The starting design is a 91-residue minibinder with two helices, rich in lysine and arginine, and it has no clearly defined way of sitting on its target. That target is a methyl-accepting chemotaxis protein from Pseudomonas, or possibly one domain of it.

Target sequence: MGLIRKKIWQQSVSRIGEARNSFGQICESVDVIRDMNTRIATAAEEQHQVAEDINRHISQIHGDAQLVAELANSARLDPQSLAGLSNELDGLVRRFRT

Starting design: PPRREKKKILIPEIASLIKKLKTMRKPLRLVVRILKRIEKNLKKLLKKFGGKRLRKKIKRVDRLKKYYEKMDKEAKKQIKKMRKVVKKIAA

The two are predicted to dock like this:
Amino acid sequence: MGLIRKKIWQQSVSRIGEARNSFGQICESVDVIRDMNTRIATAAEEQHQVAEDINRHISQIHGDAQLVAELANSARLDPQSLAGLSNELDGLVRRFRT
Amino acid sequence: PPRREKKKILIPEIASLIKKLKTMRKPLRLVVRILKRIEKNLKKLLKKFGGKRLRKKIKRVDRLKKYYEKMDKEAKKQIKKMRKVVKKIAA
């Protein structure tokens, strides 16, 4: 009945953990680039516009990553929530047939 | 209860489940849109800095985007299933 959905959701739970770790690693990489960019901007005045553009991209990536985490948490975007609704449907279908 | 009374109870309960699924889909689509923006900005950094690590992080963002897209598609599939059940009950 729900075995295939349960397997898909269990795989999805594992992928959520991987995805959360990946976002952390992305944020760390972005921070390293920001530090490098700051040093480059200080040393080379002519690259000021490039450094500003890089900083803008880093800030956007950081804010967007935090917004994704907040949305996923607050809206309960997880496999357990979807599986729960699917199980409610299956229960209602069984009640209809009896 | 008689069959008509079962219909009177079940149809609103199924409609409530449909509403819950629909409410979940808006945040899912927003998360996908934001992940696309993260991917775009990471690709701009890749163009400037290159690197195997940055390419790997772009792939991980793409996987996460596809995960939420799949969840949205599954919610859509469940809404269709619930609508078919309502149609059967109403007949």
């Amino acid at each position: 009945m729900g075995l295939i959905r349960k397997k898909i959701w269990q795989q999805s739970v594992s992928r959520i953990g991987e995805a959360r770790n990946s976002f952390g690693q992305i944020c760390e990489s972005v921070d390293v680039i920001r530090d490098m960019n700051t040093r480059i901007a200080t040393a080379a005045e002519e690259q000021h516009q490039v450094a500003e553009d890089i900083n803008r991209h880093i800030s956007q990536i950081h804010g967007d990553a935090q917004l994704v985490a907040e949305l996923a948490n607050s809206a309960r975007l997880d496999p357990q929530s979807l599986a729960g609704l699917s199980n409610e449907l299956d229960g209602l279908v069984r009640r209809f047939r009896t | 209860p008689p069959r008509r009374e079962k219909k009177k109870i079940l149809i609103p309960e199924i409609a409530s489940l449909i509403k819950k699924l629909k409410t979940m889909r808006k945040p899912l689509r927003l998360v996908v849109r934001i992940l696309k923006r993260i991917e775009k900005n990471l690709k701009k950094l890749l163009k400037k800095f290159g690197g195997k690590r940055l390419r790997k992080k772009i792939k991980r963002v793409d996987r996460l985007k596809k995960y939420y897209e799949k969840m949205d598609k599954e919610a859509k599939k469940q809404i269709k299933k619930m609508r078919k059940v309502v149609k059967k009950i109403a007949a």

All the structures and binding effects here are computed, and none has been measured. Each mutant is built from the best design so far and judged against it.

Problem: The first mutant, K6R+L30E, swaps one positive side chain for another and replaces a leucine with an acid, both in the binder's first helix. Neither original residue has a reliable partner on the target. Compare it with the starting design: which is predicted to bind more tightly?

Solution: Neither; they look equivalent. The mutant has no settled position either, so contacts cannot explain the result. The starting design stays.

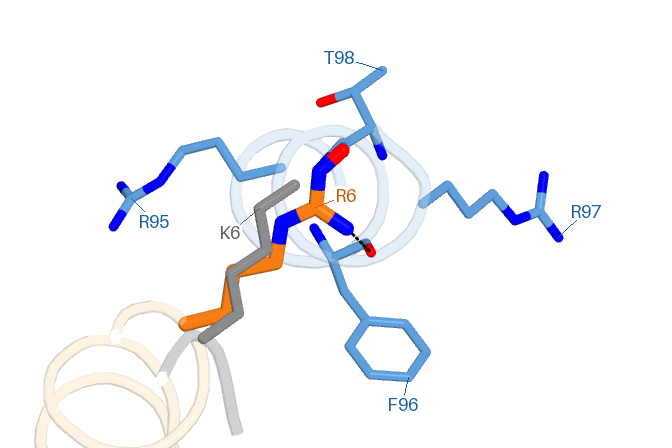
Binder mutation K6R, with the old side chain in gray, the new one in orange, and target residues R95, F96, R97 and T98 in blue. These views use one predicted model apiece and draw its polar contacts as dashes; a bond that most other predictions lack is treated as absent in the text.

Problem: What happens to predicted binding if we go with K6Y+V31Y? This puts tyrosines at two first-helix positions whose contacts are still undefined.

Solution: Binding is predicted to get weaker. The placement remains uncertain, leaving no way to tell which ring is unwelcome, and both are dropped.

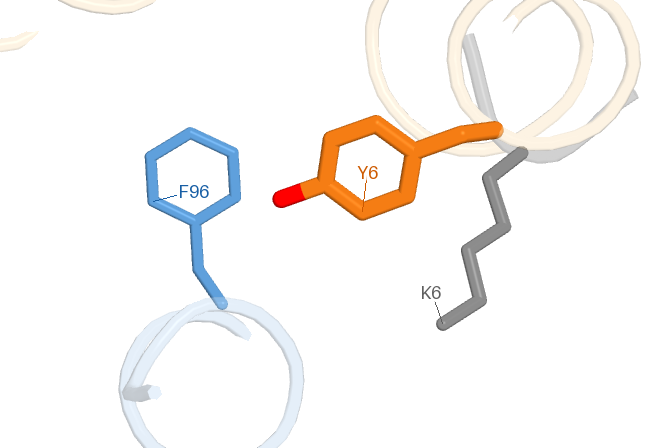
K6Y near target F96, with the old binder laid onto the new pose.

Problem: L45S+K81W puts a small polar serine in the first helix and a bulky tryptophan in the second, again replacing residues with no established partners. Does the modelled binder hold the target more or less avidly?

Solution: Less avidly, the prediction suggests. Losing leucine's nonpolar surface could be costly, but without a dependable pose that is only a guess.

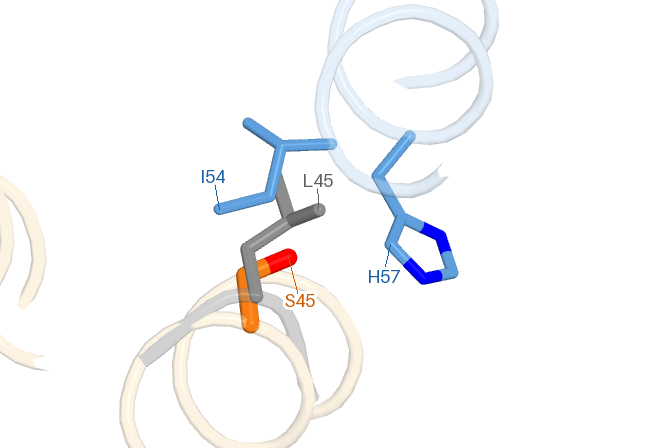
L45S near target I54 and H57, with the old binder laid onto the new pose.

Problem: L30I+E74A rebranches a side chain in the first helix and removes a negative charge from the second. What the old residues touch is unknown. Is the mutant or the starting design expected to bind more tightly?

Solution: The two come out about level. No trustworthy interface emerges, and neither mutation is kept.

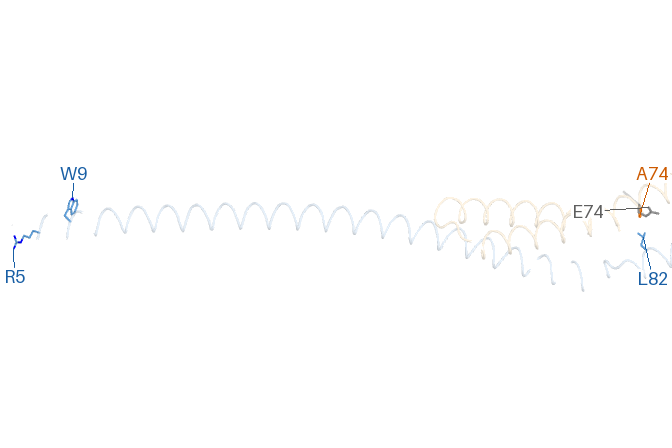
E74A with target residues R5, W9 and L82.

Problem: L17Y+L28V enlarges one first-helix leucine and shrinks another, neither with a defined contact. What does that do to computed binding?

Solution: It weakens in the prediction. This mutant also lacks a clear position on the target, so the cause stays hidden and the starting design stands.

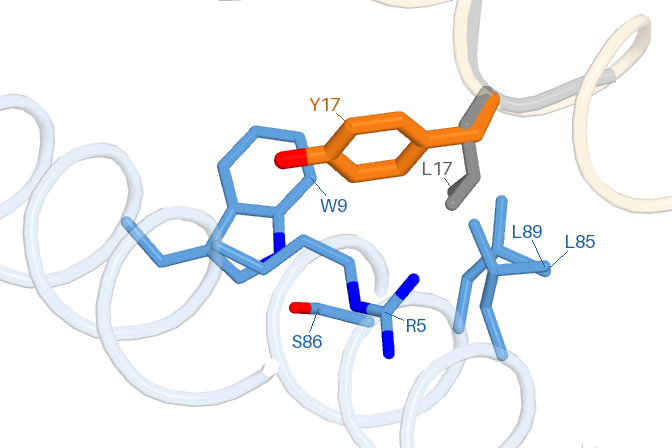
L17Y with target R5, W9, L85, S86 and L89, the old binder laid onto the new pose.

Problem: M24F replaces a flexible first-helix methionine, which has no assignable partner, with a rigid aromatic ring. After this mutation, is binding predicted to be more or less avid?

Solution: More avid, by the prediction, and the binder now takes a definite position. Its F24 rests against target L77, L82 and L85, where a loop meets a helix. A broad nonpolar ring plausibly suits this cluster of leucines and anchors the binder there. As the only change, M24F earns the credit, and this mutant becomes the best design so far.

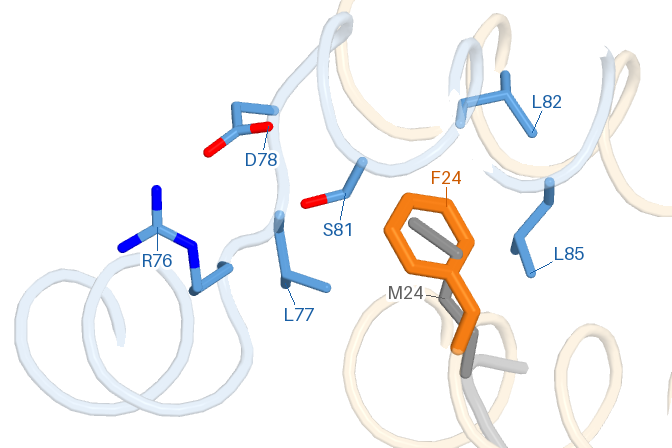
M24F among target R76, L77, D78, S81, L82 and L85.

Problem: Binder L30 now lies against target L71, while binder Y68, on the second helix, just grazes target A72 and L77. Compare L30M+Y68I with the best design so far: which is modelled as the tighter binder?

Solution: The best design so far, by a wide predicted margin. The mutant loses its defined pose. Methionine may fit target L71 less well, or the tyrosine may support the binder's own fold, but the pair cannot separate these ideas.

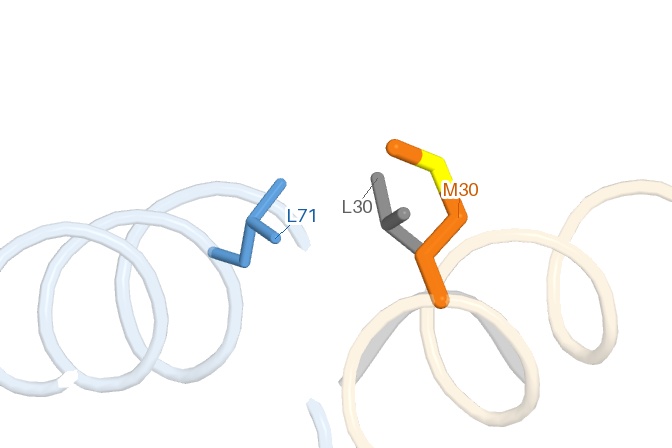
L30M beside target L71, with the mutant laid onto the earlier design's pose.

Problem: Binder L28 touches target L77 from the first helix, and binder M82 touches target L89 from the second. What happens to binding with L28M+M82N?

Solution: It is predicted to weaken, and the binder's placement becomes uncertain. Putting a polar asparagine against a leucine is a likely cost, although L28M could contribute too. Both are discarded.

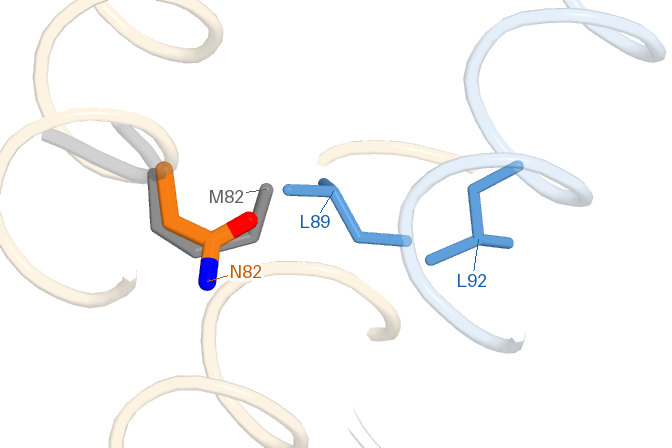
M82N with target L89 and L92.

Problem: In the first helix, binder P27 sits against target A75 and L77, and binder K44 only brushes target H57. After P27N+K44A, should we expect more or less avid binding?

Solution: Far more avid, according to the prediction. Binder N27 keeps the same two partners, and binder A44 settles against target H57, although the salt bridge from binder K20 to target E88 disappears. Proline disrupts a helix's backbone hydrogen bonding, so removing it may steady this stretch, while the small alanine may allow a closer approach. Either or both could account for the gain, and both are carried forward with M24F.

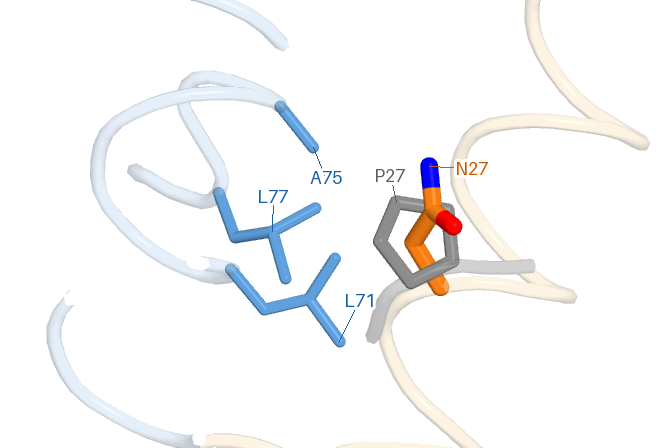
P27N with target L71, A75 and L77.

Problem: Near opposite ends of the first helix, binder K7 skims target F96 and binder F49 leans on target I54. How does predicted binding respond to K7R+F49L?

Solution: It is roughly unchanged. Binder R7 finds no lasting partner, while binder L49 still meets target I54, suggesting that this contact can do without an aromatic ring. The pair is not adopted.

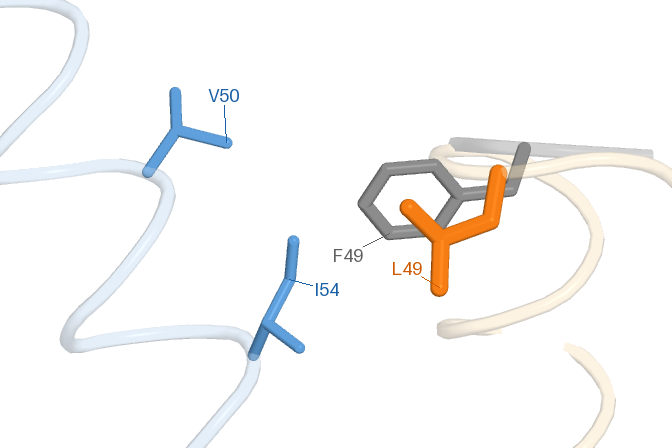
F49L with target V50 and I54.

Problem: Binder F24 currently nestles against target L77 and L82, and binder E74, on the second helix, hardly reaches that same L82. Does F24Y+E74I make binding more or less avid?

Solution: Less avid, the computation suggests, despite several new contacts. Binder Y24 keeps both leucines and hydrogen-bonds to the backbone of target D78, and binder I74 presses on target L82. Elsewhere, binder L10 meets target R95 and binder K20 regains its salt bridge to target E88, but binder M71 loses target P79.

These contacts do not readily explain the decline. Perhaps the tyrosine hydroxyl gives up more in leaving water than its new bond repays, or the two mutations shift the fit around the loop. Neither is kept.

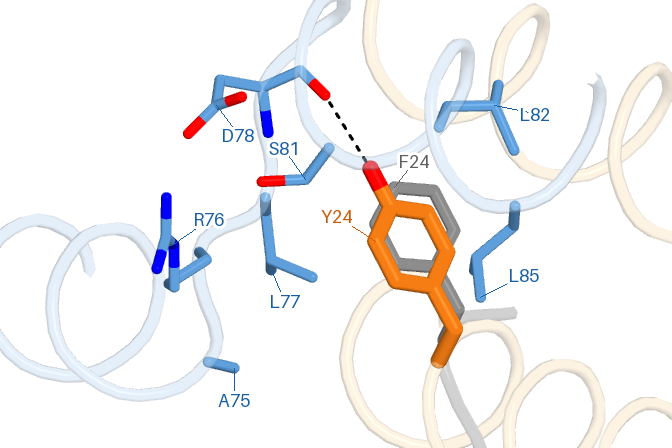
F24Y among target A75, R76, L77, D78, S81, L82 and L85.

Problem: E74A+V85A trims two second-helix side chains: binder E74, at the fringe of target L82, and binder V85, which rests on target V93. Which is predicted to bind more tightly, this mutant or the best design so far?

Solution: Neither has a clear edge, so the design stays as it is. Each alanine keeps its predecessor's contact. Other contacts trade places: target L92, for example, loses binder L10 but gains binder I14, and binder Q78 loses its hydrogen bond to target S86. The gains and losses may simply cancel.

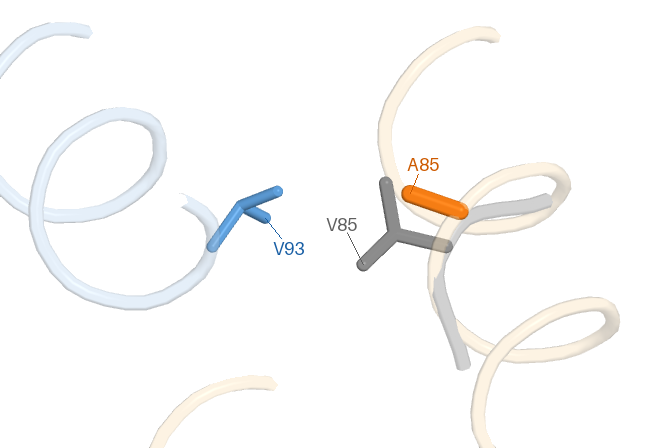
V85A beside target V93.

Problem: Binder K6 lies along target F96 and hydrogen-bonds to the backbone of target T98, while binder K88, late in the second helix, has no consistent partner. What happens if we go with K6Q+K88A?

Solution: Very little; predicted binding is about the same. Binder Q6 lacks the hydrogen bond and only grazes target F96, binder A88 makes no lasting contact, and binder L17 loses target L92. That bond at the target's very end seems dispensable, perhaps because it is exposed to water. The mutations are left behind.

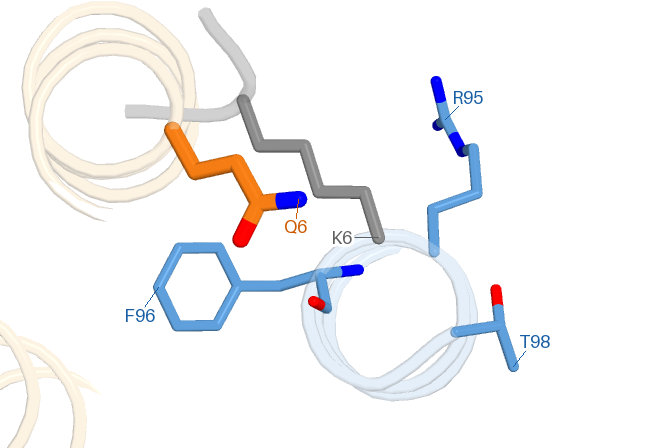
K6Q with target R95, F96 and T98.

Problem: Midway along the first helix, binder L28 contacts target L77 and binder V31 contacts target L71. After L28F+V31Q, is the binder expected to hold on more or less avidly?

Solution: Far less avidly in the prediction, and it no longer has a reliable pose. Phenylalanine may crowd the target's loop, and glutamine brings a polar amide to a greasy surface. Either could be responsible, and both are dropped.

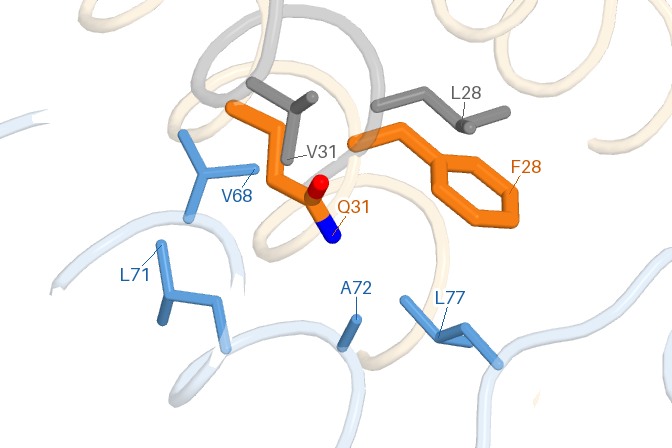
V31Q and L28F with target V68, L71, A72 and L77.

Problem: Binder I34, on the first helix, touches target D64 and V68, and binder Q78, on the second, hydrogen-bonds to target S86. Compare I34L+Q78L with the best design so far: which is predicted to bind more tightly?

Solution: The I34L+Q78L mutant, which becomes the best design so far. Binder L34 keeps both partners and adds target L67, while binder L78 trades the hydrogen bond for packing against target L85 and S86. Binder F24 also picks up target S81, though binder L17 and L21 lose target L92 and L85, respectively. Each new leucine reaches a target leucine, so better nonpolar packing is a plausible reason, but neither can take the credit alone.

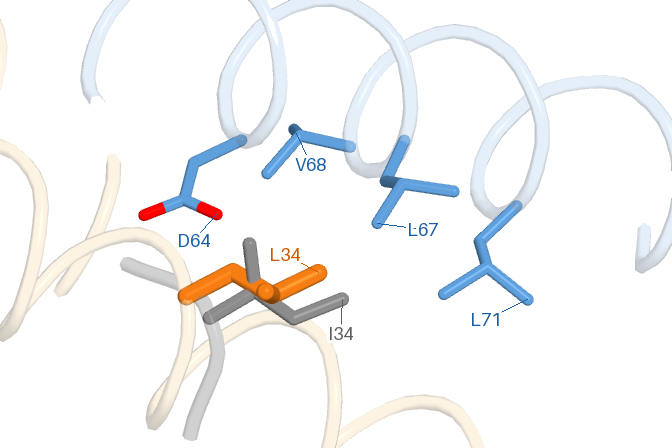
I34L with target D64, L67, V68 and L71.

Problem: Binder K73, on the second helix, makes no sustained contact with the target. What happens to computed binding with K73R?

Solution: Essentially nothing. Arginine keeps the positive charge and likewise finds no partner, which probably explains the tie. The lysine stays.

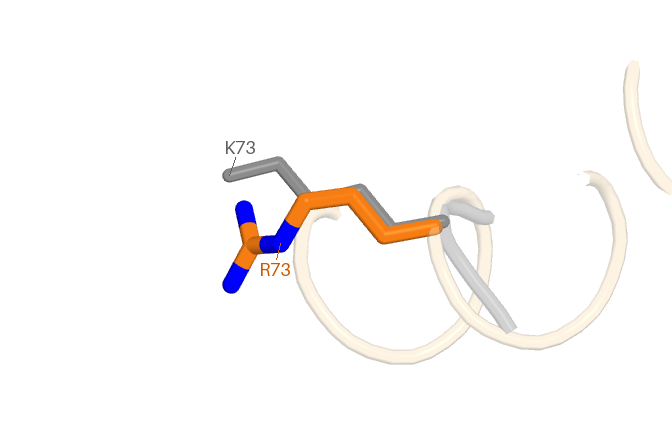
K73R, with no target residue close enough to be drawn.

The best design overall carries M24F+P27N+I34L+K44A+Q78L. It is predicted to bind far better than the starting design, through a confidently modelled interface.

Final design: PPRREKKKILIPEIASLIKKLKTFRKNLRLVVRLLKRIEKNLKALLKKFGGKRLRKKIKRVDRLKKYYEKMDKEAKKLIKKMRKVVKKIAA

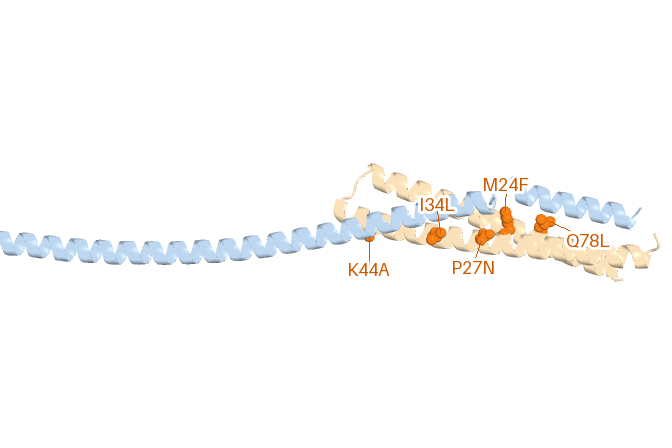
The whole final complex, with the target in pale blue, the binder in pale orange, and side chains that differ from the start as orange spheres.

So what does this target want? The predictions favor a long nonpolar face, centered on the target's loop around L77 and the leucines to either side. Binder position 24 does best with phenylalanine, the one gain traced to a single mutation. Nearby, binder L28, L30, V31 and L34 cover target L77, L71, V68 and L67. From the second helix, binder M71, L78 and M82 cover target P79, L82, L85 and L89. The predictions also favor two pairs in the binder: asparagine at 27 with a small alanine at 44, and leucines at 34 and 78.

Charged residues line this face in the model, with binder E13, R37, K48 and K81 forming salt bridges to target R95, D64, D53 and D90, respectively, though none is tested alone. The margins look forgiving, since substitutions at binder positions 7, 49, 73, 85 and 88 leave predicted binding about level.

The center looks much less tolerant. Mutants with polar residues at binder positions 31 or 82, tyrosine at 24, a replacement for L28, or L30M+Y68I all fare worse, although each involves two changes at once. The predictions favor keeping that center nonpolar, closely fitted and free of proline, even at the price of a hydrogen bond or salt bridge.